# Reading a nanobody interface on MraZ

An arginine on a strand of the target, the transcriptional regulator MraZ from Halalkalibacterium halodurans, lies within reach of all three binding loops of the starting nanobody. The site around it includes acidic side chains, a polar loop and a patch of leucines and phenylalanines.

Target sequence: MFMGEYRHNVDEKGRMIIPAKFREELGETFVVTRGLDRCLFVYPQVEWKKLEESLKNLPFTKKDARAFTRFFFSGATECELDKQGRVNIASPLREFAQLKKECVVIGVSNRVEIWSKELWEEYFAESEESFSEIAENIVDFDL

Starting nanobody: QVQLVESGGGLVQPGRSLRLSCAASGYPFILASLAWYRQAPGKQRELVASISDNGSTNYADSVKGRFTISRDNGKNTVYLQMNSLKPEDTAVYYCNVLFRSYWGQGTQVTVSS

Structure prediction before any mutation:
């Protein structure tokens, strides 16, 4: 199970340190793909195979589900750690997730997510503002 | 626009069961990790259960063995089966996309004689 938040930089060649606490469970080879909300999803091979199986059982009657599944799998790349514990993130994935230098790496149970610092902070600020608005407007919340 | 709509709350006696539902729209549900949180009066919101995109689950210690989270990707719905309810389970229950800012409005569960 992946937990925690870590901060690492991606270098100009697209390499980034994977937090040491994630490396054993992630394994030597793993899958990186386009994630939700402009982040990258990183799966151990075992978790990736489970996801593939769960997606095969979806009804194909939903256009949005089929289109998003194609988007998700077509962006998937098998990656490996180098001797220093770095992953090379291909340019199309870095462009998708807007990875320039500072990144936030988080554990999300069965996967790791890689965010640009800027996008992560936007989500955090938005969450805090939304939570404050809910607390301040409890009467309106009871619609 | 992302919408999460909880339902299934109510007033029940201790020892009984309830099943909560959360219908999601406007978000790619099949790749989302979903969670149930609860907030009792005067308490901080706490995680109750989560379910990953491939079906892996986690539970708070206080609900293990009594609550079951599940998902139906065909209906874009996540469920919380709550068995052996106790007065301590009284709270507003919220559906959430895990580690995101998308929250439902909540459904009240009251366990009282």
């Amino acid at each position: 199970m992946f937990m925690g938040e870590y901060r690492h930089n991606v270098d100009e060649k697209g390499r980034m340190i994977i937090p040491a606490k994630f490396r054993e469970e992630l394994g030597e080879t793993f899958v990186v793909t386009r994630g939700l909300d402009r982040c990258l999803f990183v799966y151990p091979q075992v978790e990736w195979k489970k996801l593939e199986e769960s997606l095969k059982n979806l009804p194909f009657t939903k256009k949005d589900a089929r289109a998003f599944t194609r988007f998700f799998f077509s962006g998937a790349t098998e990656c490996e750690l180098d001797k220093q514990g770095r992953v090379n993130i291909a340019s199309p994935l870095r462009e998708f997730a807007q990875l320039k230098k500072e990144c936030v790496v988080i554990g999300v149970s069965n996967r790791v997510e890689i965010w640009s610092k800027e996008l992560w902070e936007e989500y955090f600020a938005e969450s805090e503002e939304s939570f404050s608005e809910i607390a301040e407007n409890i009467v309106d919340f009871d619609l | 626009q992302v919408q999460l709509v909880e339902s299934g709350g109510g007033l029940v006696q201790p020892g009984r069961s309830l099943r909560l539902s959360c219908a999601a729209s406007g978000y790619p549900f099949i790749l989302a990790s979903l969670a149930w949180y609860r907030q009792a009066p005067g308490k901080q919101r706490e995680l109750v259960a989560s379910i990953s995109d491939n079906g892996s689950t986690n539970y708070a210690d206080s609900v293990k063995g009594r609550f079951t989270i599940s998902r139906d990707n065909g209906k874009n719905t996540v469920y919380l089966q709550m068995n052996s309810l106790k007065p301590e389970d009284t709270a507003v229950y919220y559906c959430n996309v895990l580690f995101r800012s998308y929250w439902g409005q909540g459904t009240q569960v009251t366990v009282s004689s």

Every structure and binding outcome here is predicted, not measured. Numbering runs sequentially along each chain and follows no antibody scheme. Each trial mutates the best design so far and is compared with it.

## The CDR1 and CDR3 loops

Q: The binder's Tyr27, in CDR1, rests against target Leu36 and hydrogen-bonds to target Asp37. What does Tyr27→Lys do?

A: The variant is predicted to bind more weakly, and it cannot be placed reliably on the target. Lysine could in principle pair with aspartate, but it probably replaces the ring's packing poorly.

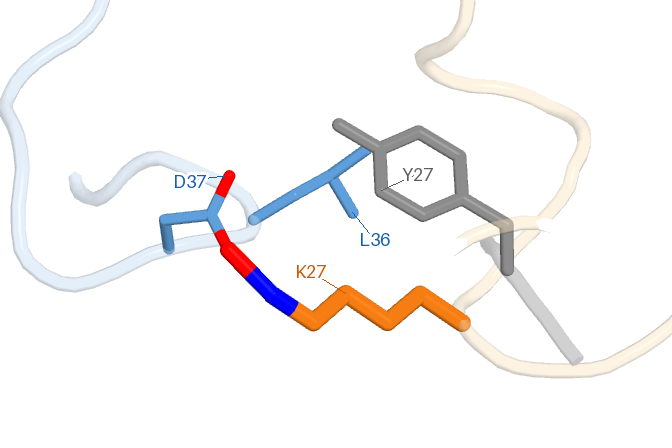
Tyr27→Lys beside target Leu36 and Asp37, with the old side chain gray, the new one orange and target residues blue. Throughout, dashed lines are the polar contacts of just the one model drawn; the description keeps to bonds found in a majority of the models.

Q: Leu31 of CDR1 sits among target Leu36, Leu51, Phe68 and Phe72, its backbone hydrogen-bonded to target Arg111. How does Leu31→Phe fare?

A: It scores below the starting design. Its pose is uncertain, though the aromatic ring may be too bulky for this hydrophobic pocket.

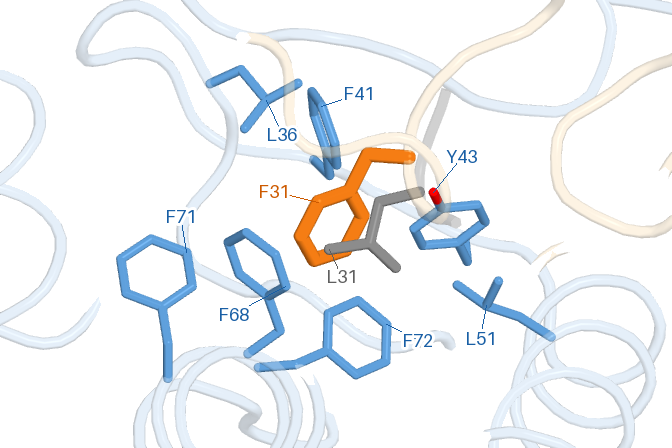
Leu31→Phe among target Leu36, Leu51, Phe68 and Phe72.

Q: Tyr102 of CDR3 hydrogen-bonds to target Asp37. What follows from Tyr102→Met?

A: The result is a poorer predicted binder with no dependable pose. A side chain without a strongly polar tip may be ill suited to this acidic neighborhood.

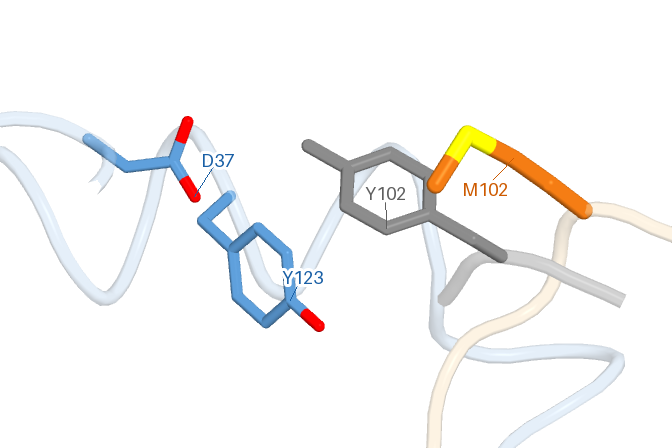
Tyr102→Met near target Asp37 and Tyr123.

Q: Arg100 of CDR3 forms salt bridges with target Asp37 and Glu113. It also hydrogen-bonds to the target's Leu36 backbone, touches its Trp115 and lies near its like-charged Arg111. What about Arg100→Tyr?

A: This variant is predicted to bind far more weakly. No clear binding arrangement emerges, but losing the salt bridges probably costs more than any relief from repulsion returns.

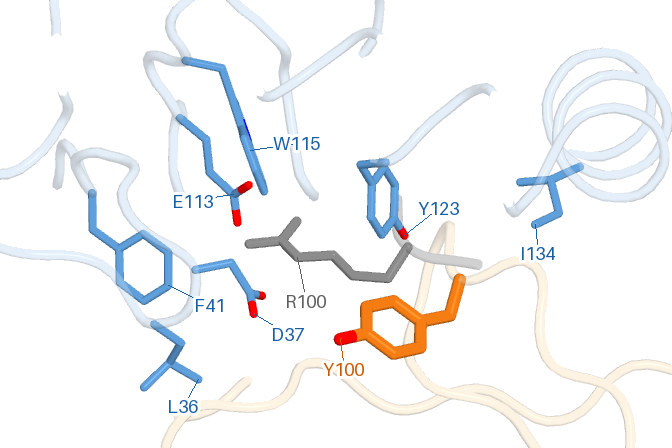
Arg100→Tyr with target Leu36, Asp37, Glu113 and Trp115.

## CDR2, CDR3 and the target's C-terminal region

Q: Ser52 of CDR2 touches target Asn110, and Ser101 of CDR3 touches target Ser127. How does Ser52→Leu + Ser101→Val compare?

A: It is predicted to bind more tightly, and both mutations are carried forward. In a shifted pose, Leu52 lies against target Ser109 and Asn110. Val101 meets target Tyr123 and Phe124, with a backbone hydrogen bond to the former, and binder Asn58 reaches target Leu143. Added nonpolar surface plausibly helps, though neither mutation can be credited alone.

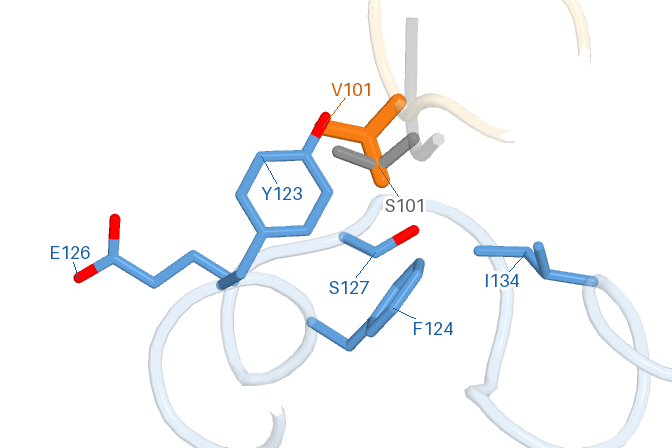
Ser101→Val near target Tyr123, Phe124 and Ser127.

Q: Asn58 of CDR2 now touches target Leu143, while binder Tyr102 hydrogen-bonds to target Asp37 and leans on target Tyr123. What does Asn58→Glu + Tyr102→Ile do?

A: It scores far below the best design so far. Neither new residue keeps a steady contact, binder Arg100 loses its bond to the target's Leu36 backbone, and binder Val101 leaves target Phe124. These losses probably explain the drop, but either mutation could be responsible.

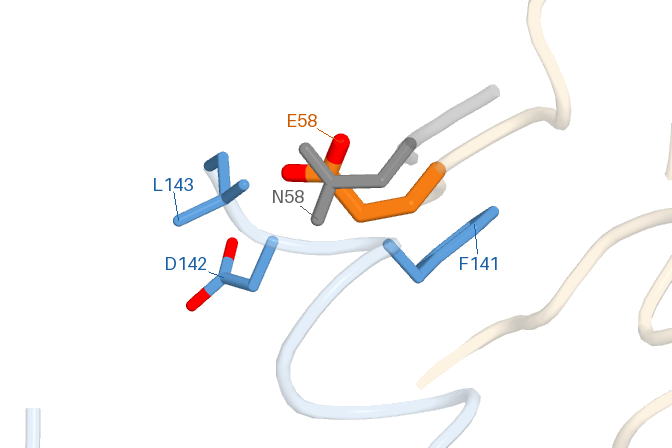
Asn58→Glu near target Phe141, Asp142 and Leu143.

Q: Phe99 of CDR3 lies against target Val108 and Ile138. What is the effect of Phe99→Tyr?

A: It scores about the same and is not kept. Tyr99 touches target Val108 and Asn137, and hydrogen-bonds to target Ser109 and, through its backbone, target Tyr123. Gains elsewhere include a salt bridge from binder Arg45 to target Glu133. However, the ring leaves target Ile138 and binder Val101 leaves target Phe124, so gains and losses may cancel.

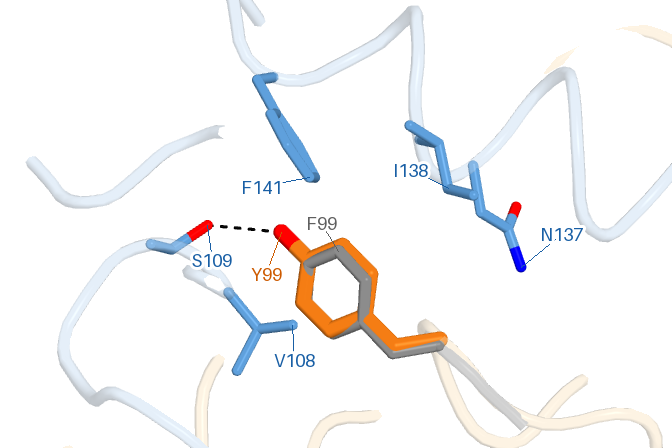
Phe99→Tyr with target Val108, Ser109, Asn137 and Ile138.

Q: Asn54 of CDR2 hydrogen-bonds to target Glu47, and binder Val101 rests on target Tyr123 and Phe124. How does Asn54→Phe + Val101→Gly fare?

A: It is a far poorer predicted binder, and its placement is unresolved. Phenylalanine cannot supply the side-chain hydrogen bond, while glycine removes packing and loosens the loop. Either could hurt.

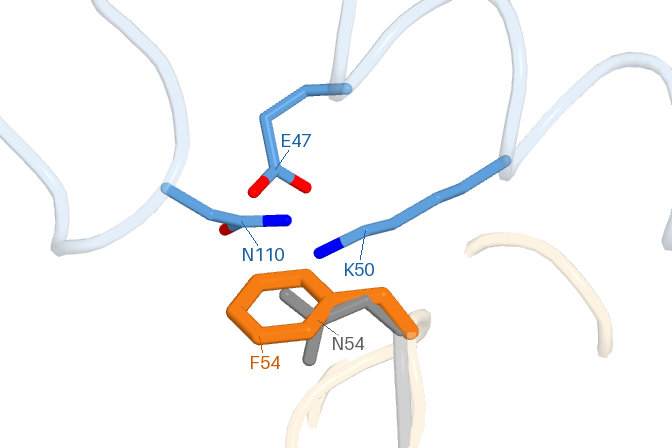
Asn54→Phe, laid onto the earlier design's pose, near target Glu47, Lys50 and Asn110.

Q: Binder Asn54 bonds to target Glu47, and binder Arg100 pairs with target Asp37 and Glu113. What follows from Asn54→Gln + Arg100→Val?

A: The variant is predicted to bind far more weakly, with no trustworthy pose. The lost charge is a likely cause, given Arg100→Tyr, although the longer amide at position 54 may contribute.

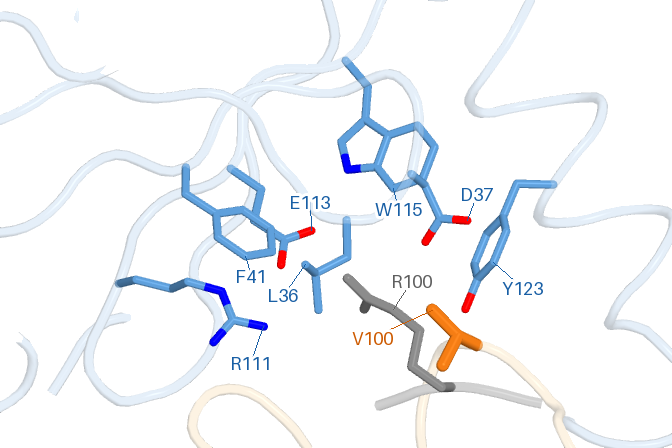
Arg100→Val with target Asp37, Arg111, Glu113 and Trp115.

Q: Binder Phe99 contacts target Val108 and Ile138, next to the salt bridges of binder Arg100. What about Phe99→His + Arg100→Lys?

A: The pair scores far below the best design so far and cannot be placed with confidence. Lysine keeps the charge but lacks arginine's broad hydrogen-bonding head, and histidine is less hydrophobic than phenylalanine. Either difference could matter.

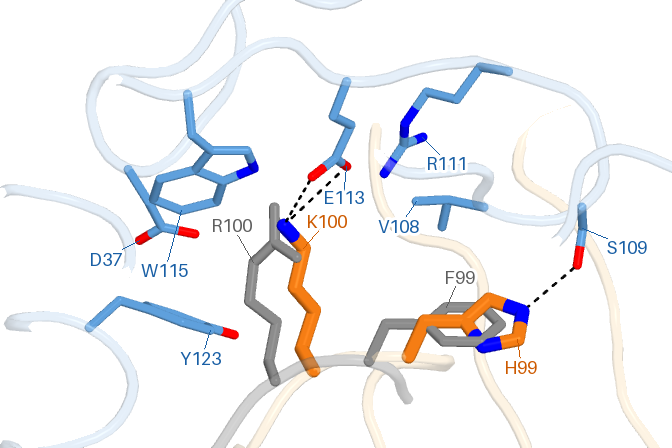
Phe99→His + Arg100→Lys near target Asp37, Val108 and Glu113.

Q: Binder Leu52 lies against target Ser109 and Asn110. What does Leu52→Pro do?

A: It makes a far poorer predicted binder. There is no reliable pose to inspect, but proline restricts the backbone and removes its amide hydrogen, which may distort CDR2.

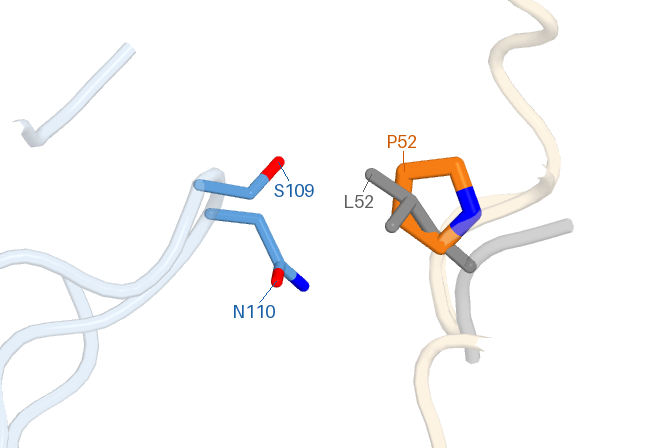
Leu52→Pro beside target Ser109 and Asn110.

## The hydrophobic patches and their edges

Q: Ile30 of CDR1 touches target Ser54, Leu55, Leu58 and Phe68, while binder Tyr102 meets target Asp37 and Tyr123. How does Ile30→Gly + Tyr102→Pro compare?

A: It is predicted to bind far more weakly, and its position is uncertain. Glycine may leave the hydrophobic patch uncovered and proline may bend CDR3, but their effects cannot be separated.

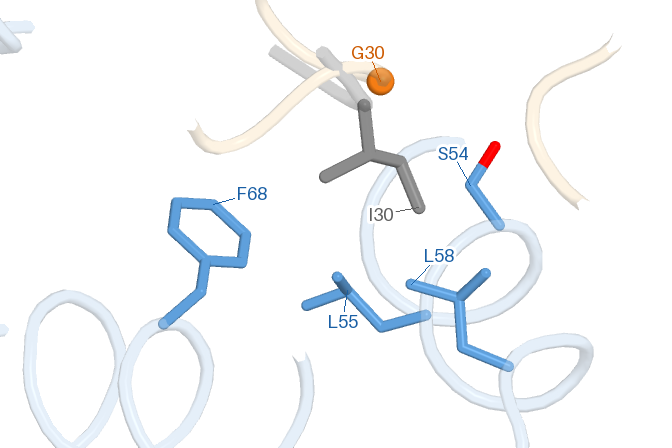
Ile30→Gly with target Ser54, Leu55, Leu58 and Phe68.

Q: Binder Tyr102 touches target Asp37 and Tyr123, hydrogen-bonding to the aspartate. What is the effect of Tyr102→Arg?

A: The variant is a better predicted binder and becomes the best design so far. Arg102 simply lies against target Tyr123, with no salt bridge. Binder Leu47 gains target Ile138, and binder Leu31 trades target Leu36 and Phe68 for Tyr43. Meanwhile binder Tyr27 loses its bond to target Asp37, and binder Asp53 nears the like-charged target Glu47. These mixed changes do not clearly explain the gain, though a positive charge may suit the target's nearby acids.

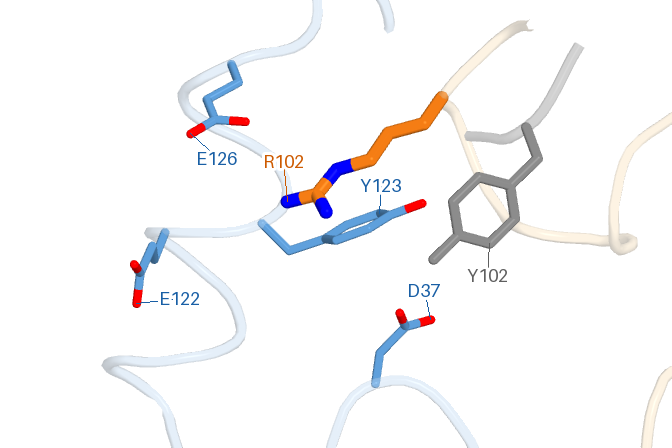
Tyr102→Arg near target Asp37, Glu122, Tyr123 and Glu126.

Q: Binder Leu31 now meets target Phe41, Tyr43 and Phe72, and binder Val101 meets target Tyr123, Phe124, Ser127 and Ile134. How does Leu31→Val + Val101→Ile fare?

A: It scores far below the best design so far. Val31 touches target Leu36, Phe41, Leu51, Phe68 and Phe72. Ile101 keeps the backbone bond to target Tyr123, but its packing shrinks to target Ile134. Binder Leu47 leaves target Ile138, and binder Asn58 loses a bond to the target's Phe141 backbone. A poorer fit along the target's C-terminal region may be the reason, and neither mutation can be singled out.

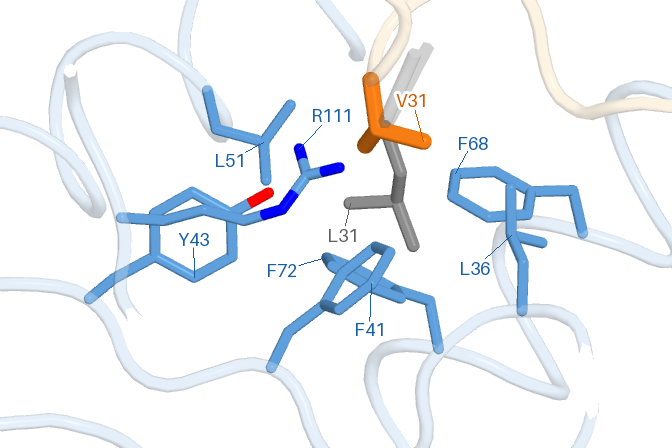
Leu31→Val among target Leu36, Phe41, Tyr43 and Phe72.

Q: Binder Phe99 now sits among target Val108, Phe131, Ala135 and Ile138. What does Phe99→Tyr do in this setting?

A: The variant is predicted to bind more tightly, and the mutation is kept. Tyr99 retains all that packing and adds hydrogen bonds to the side chain and backbone of target Ser109. With binder Arg102 present, the ring seems placed to use its hydroxyl without the earlier trade-off.

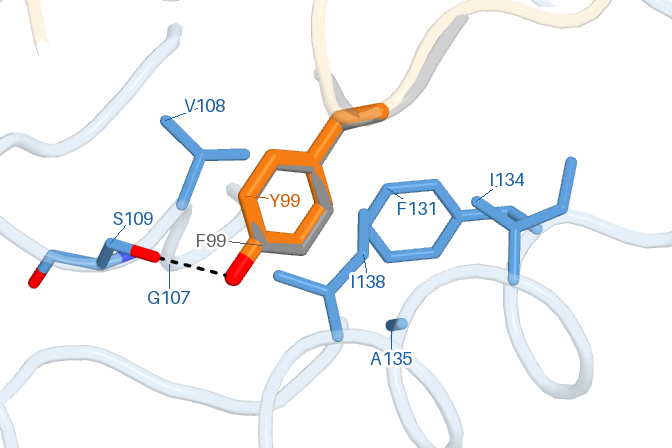
Phe99→Tyr with target Val108, Ser109, Phe131, Ala135 and Ile138.

Q: Binder Ile30 rests on target Leu51, Ser54, Leu55 and Phe68. What follows from Ile30→Leu?

A: The result is a far poorer predicted binder, without a dependable pose. The two side chains are isomers, so the position of the branch probably matters, for either packing or loop shape.

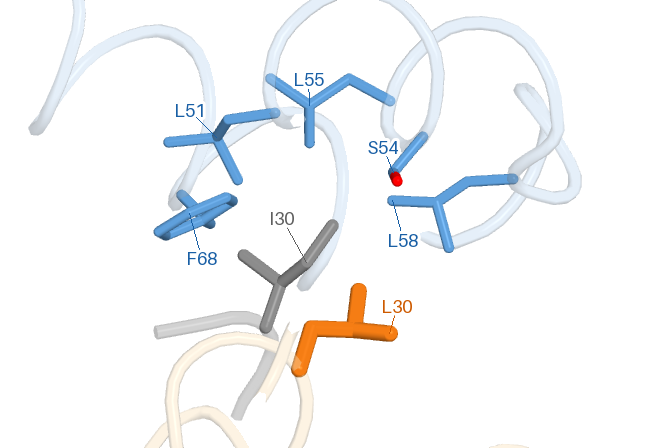
Ile30→Leu near target Leu51, Ser54, Leu55 and Phe68.

## The whole interface

The best design overall carries Ser52→Leu + Phe99→Tyr + Ser101→Val + Tyr102→Arg. It is predicted to bind far more tightly than the start, and its interface is modelled with confidence.

Final nanobody: QVQLVESGGGLVQPGRSLRLSCAASGYPFILASLAWYRQAPGKQRELVASILDNGSTNYADSVKGRFTISRDNGKNTVYLQMNSLKPEDTAVYYCNVLYRVRWGQGTQVTVSS

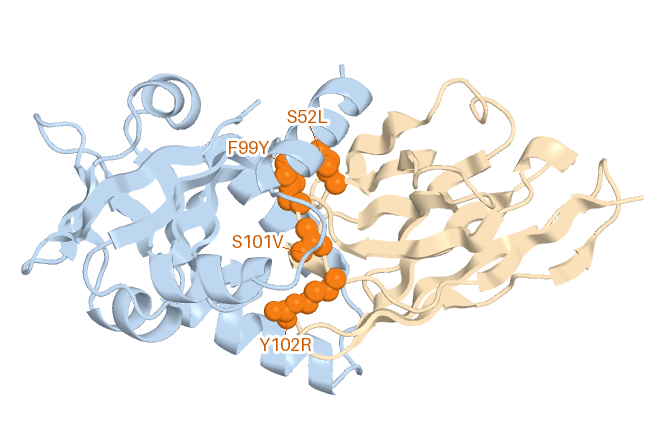
The final complex, with the target pale blue, the binder pale orange and the side chains that differ from the start as orange spheres.

In CDR3, the predictions favor arginine at 100 to bridge target Asp37 and Glu113, and tyrosine at 99 when it can reach target Ser109 while keeping its hydrophobic contacts. At 102 they prefer arginine to tyrosine, and tyrosine to methionine. Valine at 101, against target Tyr123 and Phe124, and leucine at 52 in CDR2 are favored as a pair.

In CDR1, they favor keeping Tyr27, Ile30 and Leu31 on the target's hydrophobic patch. Binder Asp53 and Asn54 supply modelled polar links to target Arg111 and Glu47 respectively, though neither is tested alone. The predictions argue against removing the charge at 100, putting proline at 52 or lysine at 27, and treating the hydrophobic side chains at 30 and 31 as interchangeable with similar ones.